Engineer: The target is a GCN5-related N-acetyltransferase from Cyanophyceae: MLQVTYKTNLDNVDWHQMKSVLRADAFDNGRSHAQLKKSFENSYATCIAYADNQIIGTARVLSDGVCNAYIVDVWTLTIYRRQGIARTMMQIILEKLKGQHVYLTQVASYLFTAQDRLMANS

The starting nanobody, numbered sequentially, is: QVQLQESGGGLVQPGGSLRLSCIASGRTEGVFQMGWFRQVPGKERTFVSGIILMIGSTYYVNSVKGRFTISRDRAKNTVYLQMNSLKPEDTAVYYCAALDIDDQEVYWGQGTQVTVSS

Predicted starting complex, target first:
Amino acid sequence: MLQVTYKTNLDNVDWHQMKSVLRADAFDNGRSHAQLKKSFENSYATCIAYADNQIIGTARVLSDGVCNAYIVDVWTLTIYRRQGIARTMMQIILEKLKGQHVYLTQVASYLFTAQDRLMANS
Amino acid sequence: QVQLQESGGGLVQPGGSLRLSCIASGRTEGVFQMGWFRQVPGKERTFVSGIILMIGSTYYVNSVKGRFTISRDRAKNTVYLQMNSLKPEDTAVYYCAALDIDDQEVYWGQGTQVTVSS
């Protein structure tokens, strides 16, 4: 039975493990473990999914808490996909974004908002 | 794994209305956003409207605000685009698109022609 824990704080995150698992799952954009830590620490909201002590999912939000919220670094470890993990992370994240316009800015989602979002991301 | 089927296109006069439908089937559990794009021959496909299914938030390109309304029926895995006050510049092939959050892929329908002419 898979037990998944979702954490919305960054206490005791193993950033080296995060770097390693993202790289092994082809979701790495070249950030070091220290840059990953900085990205998450500067986020308005975060969600990290765990199976035991293994990081198996991430999501984070860029926002000032007022108008626009950009969900980025949405990832689920490939072998755990289609088990509702990403859906659960989004549910947790979206509850924190009430009253804001929400965008998902990963490469594939760019197509849905490209014209409106180019002004916001420049 | 996500299949999209559009319907509702056609020929209308300026000022007229059409309602497009898009039914999602297959592995839809990970679908986070759905939306509509349109394409005029010789130009790239451009965003028209989108909706985040979980919370119902809607988005529009400026040229259609106030005229087009996107909505969803979650029980039927369907999104609609109500197009009112149609103009000749709205003439295009309209494509339904869905973003699956798990595989991070966009799935496209076959497209439905909308023609606005007198």

Analyst: Every structure and outcome here is a computational prediction, with no experiment to confirm it.

Engineer: Does I52L+S57Q bring about stronger binding than the starting design's?

Analyst: Yes, stronger binding is predicted, and this variant becomes the template. In CDR2, L52 keeps the isoleucine's contact with target V102. S57 has no steady partner, whereas the longer Q57 rests against target H101 and V102 and hydrogen-bonds to the backbone of Q100 and V102. That reach plausibly helps, though the mutations arrive together.

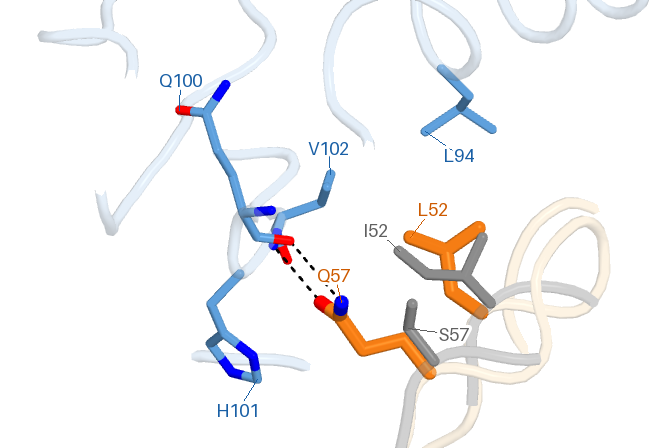
S57Q and I52L near target L94, Q100, H101 and V102, with old side chains gray, new ones orange and target residues blue. The close-ups each come from a single predicted structure, whose polar contacts are dashed; only those that persist from model to model count as bonds in the text.

Engineer: Is Y59S+D100Q a neutral change for binding?

Analyst: Yes, it is predicted to be about neutral, so the template stays. CDR2's Y59 hydrogen-bonds to the target's V102 backbone and touches T113, while serine only grazes H101. CDR3 position 100 has no steady partner either way. New contacts from binder I101 and D102 around target G84 and R87 may offset the loss.

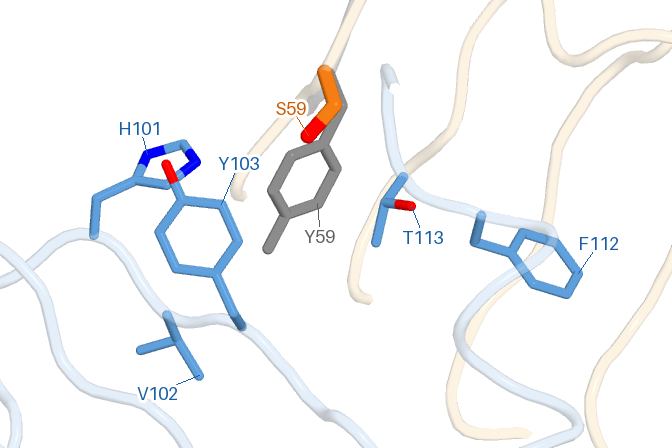
Y59S near target H101, V102 and T113.

Engineer: With R27N+G30S+Q104F, would the complex be more or less stable?

Analyst: More stable in the prediction, making this the new template. In CDR1, N27 removes a positive charge beside target R82, which N27 and S30 merely brush. In CDR3, F104 trades glutamine's hydrogen bond to the target's V74 backbone for packing against V74, L104 and Q106. Less repulsion and more buried nonpolar surface could both contribute.

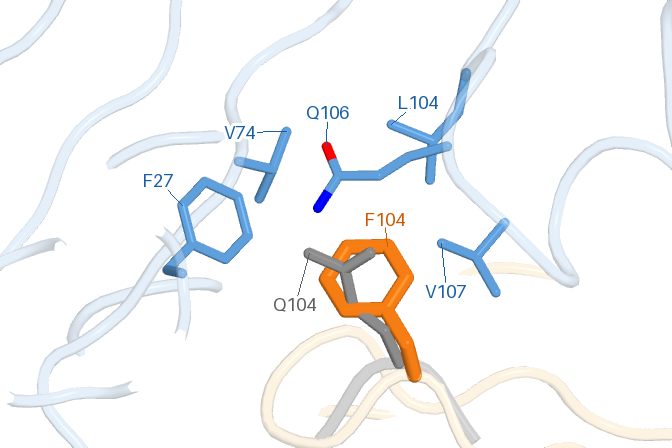
Q104F near target V74, L104 and Q106.

Engineer: Would you expect I55L+D102R+V106S to help the binder engage the target?

Analyst: No, it should greatly hinder engagement, and no reliable pose emerges. In the template, I55 touches target L94, V106 touches F112, and CDR3's D102 hydrogen-bonds with the R81–R82 loop. An arginine beside those two arginines could be repelled, but I can't separate the three mutations.

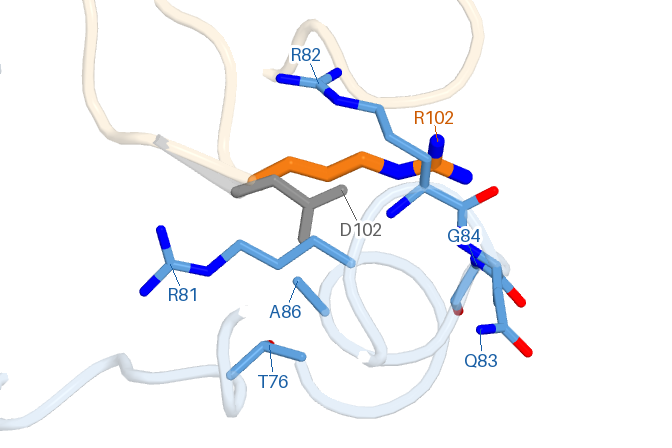
D102R laid onto the template's pose, near target R81 and R82.

Engineer: Does E29I+Q33L strengthen binding?

Analyst: Yes, binding is predicted to strengthen, and both CDR1 mutations join the template. E29 only skims target R82 and R87, whereas I29 settles against R82 and G84. Position 33 still meets target F112, now with a nonpolar side chain suited to that ring. Binder D102 also gains a hydrogen bond to target T76.

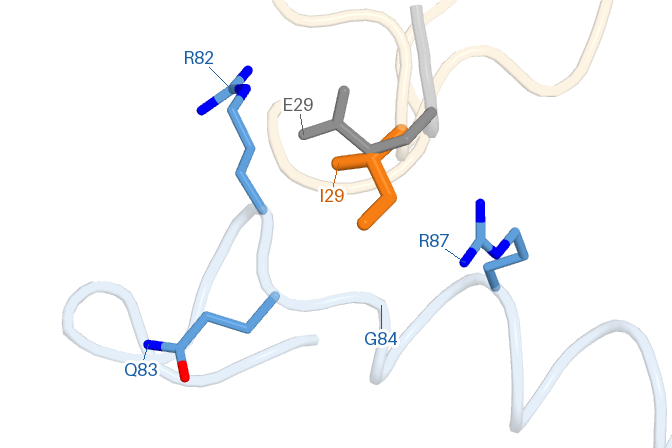
E29I near target R82, G84 and R87.

Engineer: Is L33I+Q57K neutral?

Analyst: No, it is predicted to be highly detrimental. I33 still touches target F112, but K57 loses glutamine's hydrogen bond to the V102 backbone and hardly reaches H101. Lysine seems a poor substitute for the amide, though isoleucine's branching may also cost something.

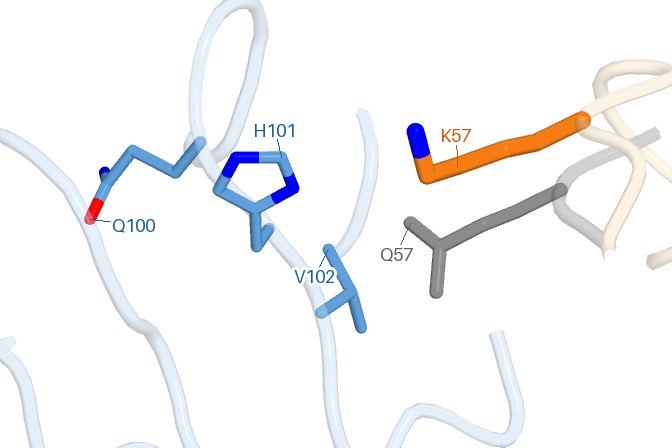
Q57K near target Q100, H101 and V102.

Engineer: How would N27R+I29D affect the complex's stability?

Analyst: The modelled complex is less stable. R27 puts a positive charge back beside target R82. D29 makes a backbone hydrogen bond to target R87 but gives up isoleucine's fit against R82 and G84, and binder D102 loses its bond to T76.

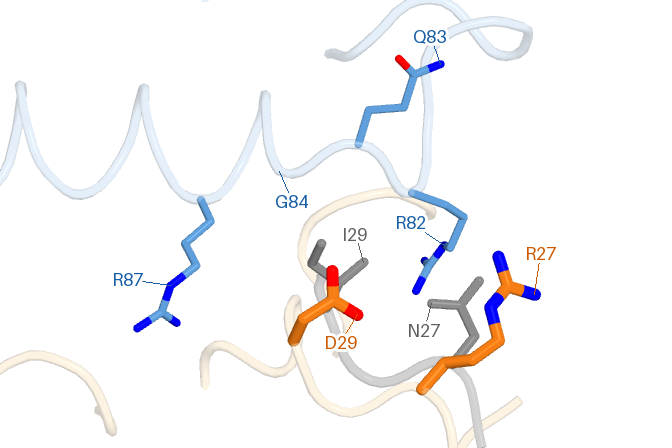
I29D and N27R near target R82, G84 and R87.

Engineer: Should L52H+Y59H help engagement?

Analyst: No, it should hinder it severely. L52 lies against target L94 and V102, while the more polar H52 scarcely meets V102. H59 exchanges tyrosine's contacts with target H101, V102 and D116 for one with M119. The pose shifts, and framework F37 leaves target L111.

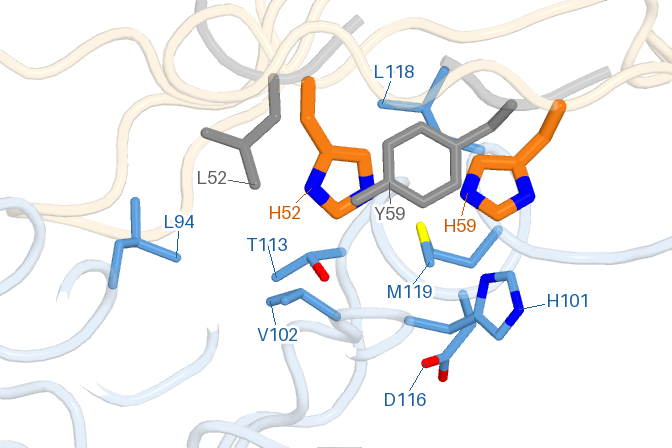
Y59H and L52H near target L94, V102, D116 and M119.

Engineer: Does N27R+F104Q bind more strongly than the template?

Analyst: No, predicted binding weakens sharply. N27 rests on target R82, but R27 finds no steady partner. Q104 makes only glancing contacts where phenylalanine sits against target V74, Q106 and V107, suggesting that this patch favors a nonpolar ring.

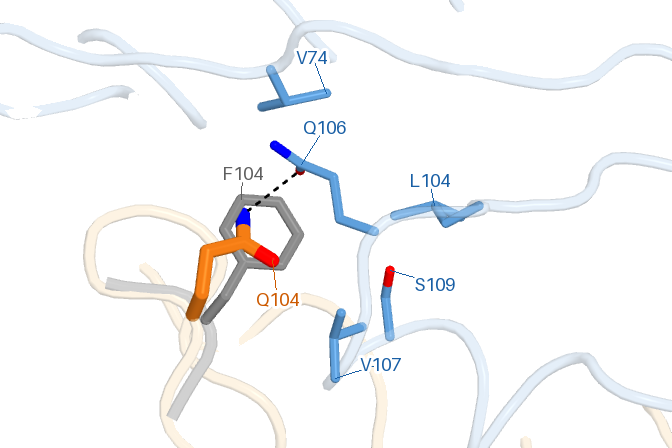
F104Q near target V74, Q106 and V107.

Engineer: Is I29Q+L99I a neutral change?

Analyst: No, it is detrimental in the prediction. Q29 swaps isoleucine's packing for a hydrogen bond to the target's R82 backbone, and binder D102 lets go of T76. In CDR3, I99 touches target V107 instead of A108 and F112, so side-chain shape may matter even between isomers.

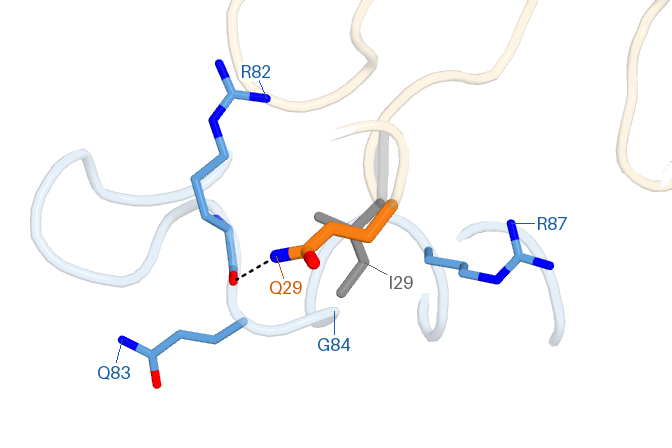
I29Q near target R82 and G84.

Engineer: If I101T+D102P went in, would the complex be more or less stable?

Analyst: Far less stable by prediction, with no trustworthy pose. In the template, I101 lies on target A86, and D102 hydrogen-bonds with T76, R81 and R82. Threonine is more polar than isoleucine, while proline lacks both a carboxylate and a backbone NH and constrains the loop. Either could unsettle CDR3.

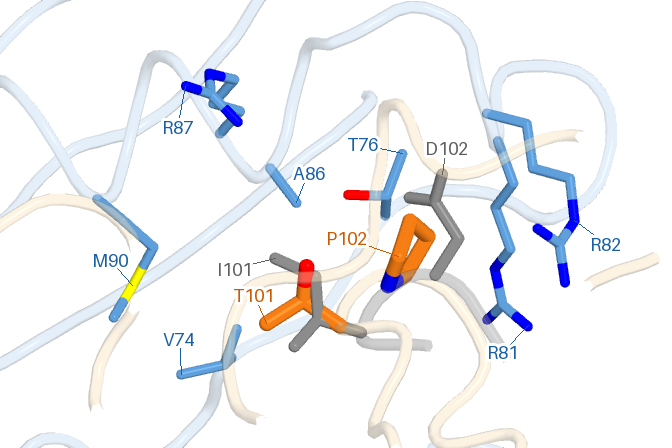
D102P and I101T near target T76, R81, R82 and A86.

Engineer: Would you expect N27R+I29L to aid engagement?

Analyst: No, it should hinder it greatly. R27 again crowds target R82 with like charge, and L29 leans on R87 rather than R82 and G84. These contacts don't explain why the loss exceeds that of N27R+I29D.

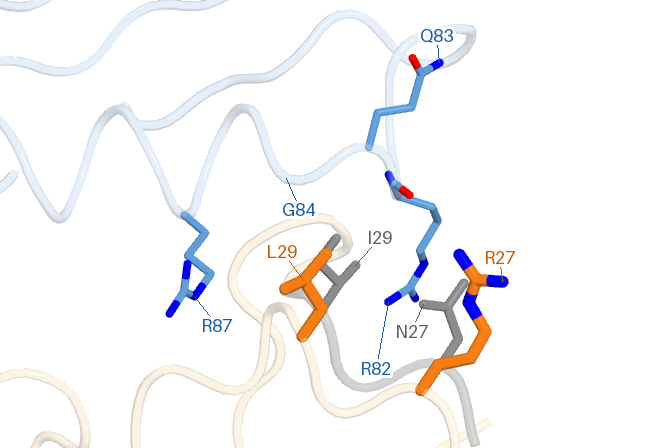
I29L and N27R near target R82, G84 and R87.

Engineer: Does F32L+Y59I give stronger binding?

Analyst: No, binding is predicted to weaken. CDR1's F32 spans target M90, L94 and L104, whereas the smaller leucine reaches only M90. I59 has no hydroxyl to offer the target's V102 backbone and touches Q115 instead, and the pose moves. Since the earlier Y59S variant holds level, F32L may matter more, though the templates differ.

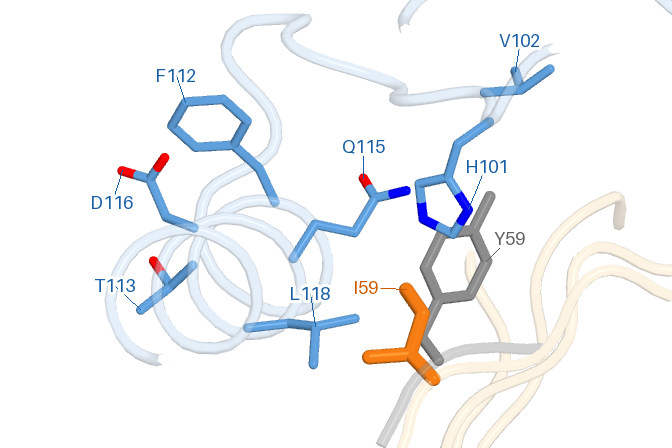
Y59I near target H101, V102 and Q115.

Engineer: Is S30Y+M34V+L99N neutral for binding?

Analyst: No, the predicted harm is large. Y30 gains packing and a hydrogen bond at target R82, but neighboring I29 loses its contacts. V34 drops methionine's faint touch on target F112, and polar N99 leaves A108 and F112 for V107. Lost nonpolar packing probably outweighs the new bond.

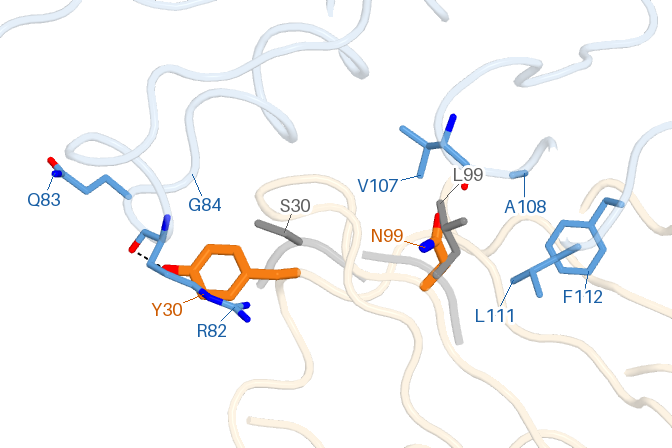
L99N and S30Y near target R82, V107, A108 and F112.

Engineer: Would Q57N+F104Y make the complex more or less stable?

Analyst: Much less stable, as modelled. The shorter N57 loses the hydrogen bond to target V102 and barely reaches it. Y104 touches target F27 and hydrogen-bonds to the V74 backbone, abandoning phenylalanine's packing as the pose shifts. Either the shortened amide or the added hydroxyl could be responsible.

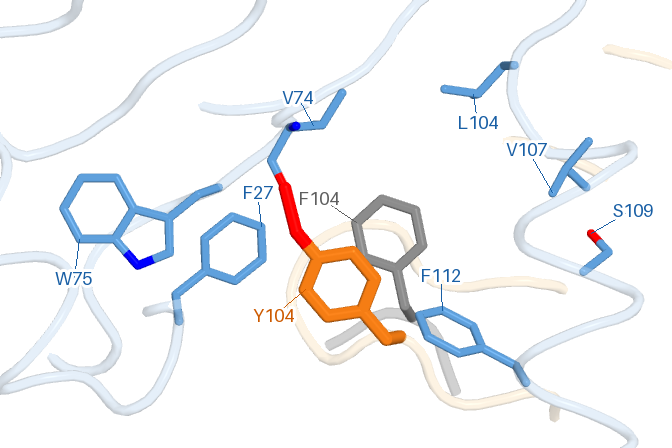
F104Y near target F27, V74 and V107.

Engineer: Should S30G+F104Q help the binder engage?

Analyst: No, it should hinder engagement. G30 loses serine's light contact with target R82, and Q104 again only skims V74 and Q106, although binder D102 gains contact with A86. The loss is smaller than with N27R+F104Q, which hints that R27 carries its own cost.

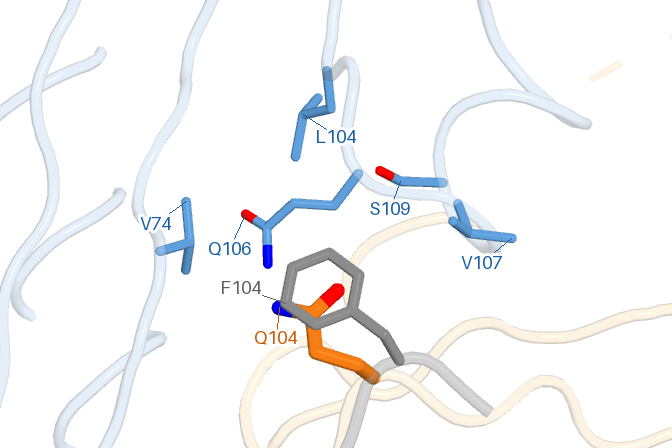
F104Q near target V74, Q106 and V107.

Engineer: Which design comes out best?

Analyst: The template carrying R27N+E29I+G30S+Q33L+I52L+S57Q+Q104F, with a confidently modelled interface and far better predicted binding than the start: QVQLQESGGGLVQPGGSLRLSCIASGNTISVFLMGWFRQVPGKERTFVSGILLMIGQTYYVNSVKGRFTISRDRAKNTVYLQMNSLKPEDTAVYYCAALDIDDFEVYWGQGTQVTVSS

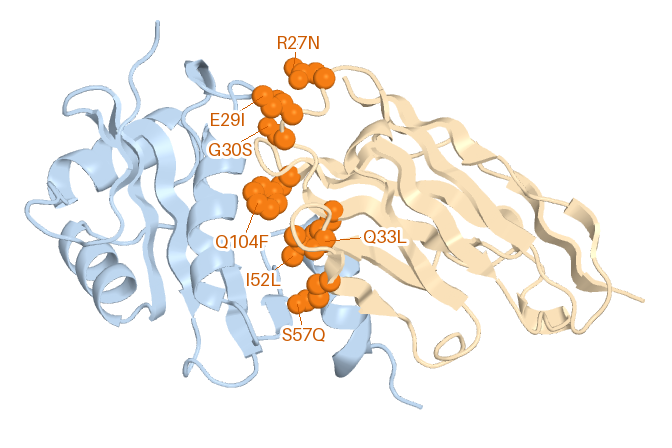
The final complex, with the target pale blue, the binder pale orange and side chains that differ from the start as orange spheres.

Engineer: What does this target want from a binder?

Analyst: The predictions favor broad nonpolar packing, though every mutation comes with others, so individual preferences are inferences. Binder F32, L52, M54 and I55 gather around target L94. L33, L99 and framework F37 and F47 cover the target's L111–F112 patch, and F104 fits against V74, Q106 and V107.

At the edge, binder Q57 suits the target's V102 backbone, with Y59 alongside but apparently more replaceable. Around target R81 and R82, the predictions favor neutral N27, nonpolar I29 and an acidic CDR3: D100 and D103 form salt bridges with R82, while D102 hydrogen-bonds to the loop.

They argue against arginine at binder 27 or 102, proline at 102, lysine or a shorter amide at 57, and polar replacements at 29, 52, 99 or 104. Even similar side chains deserve caution, since variants containing I29L, F32L or L99I all lose predicted binding.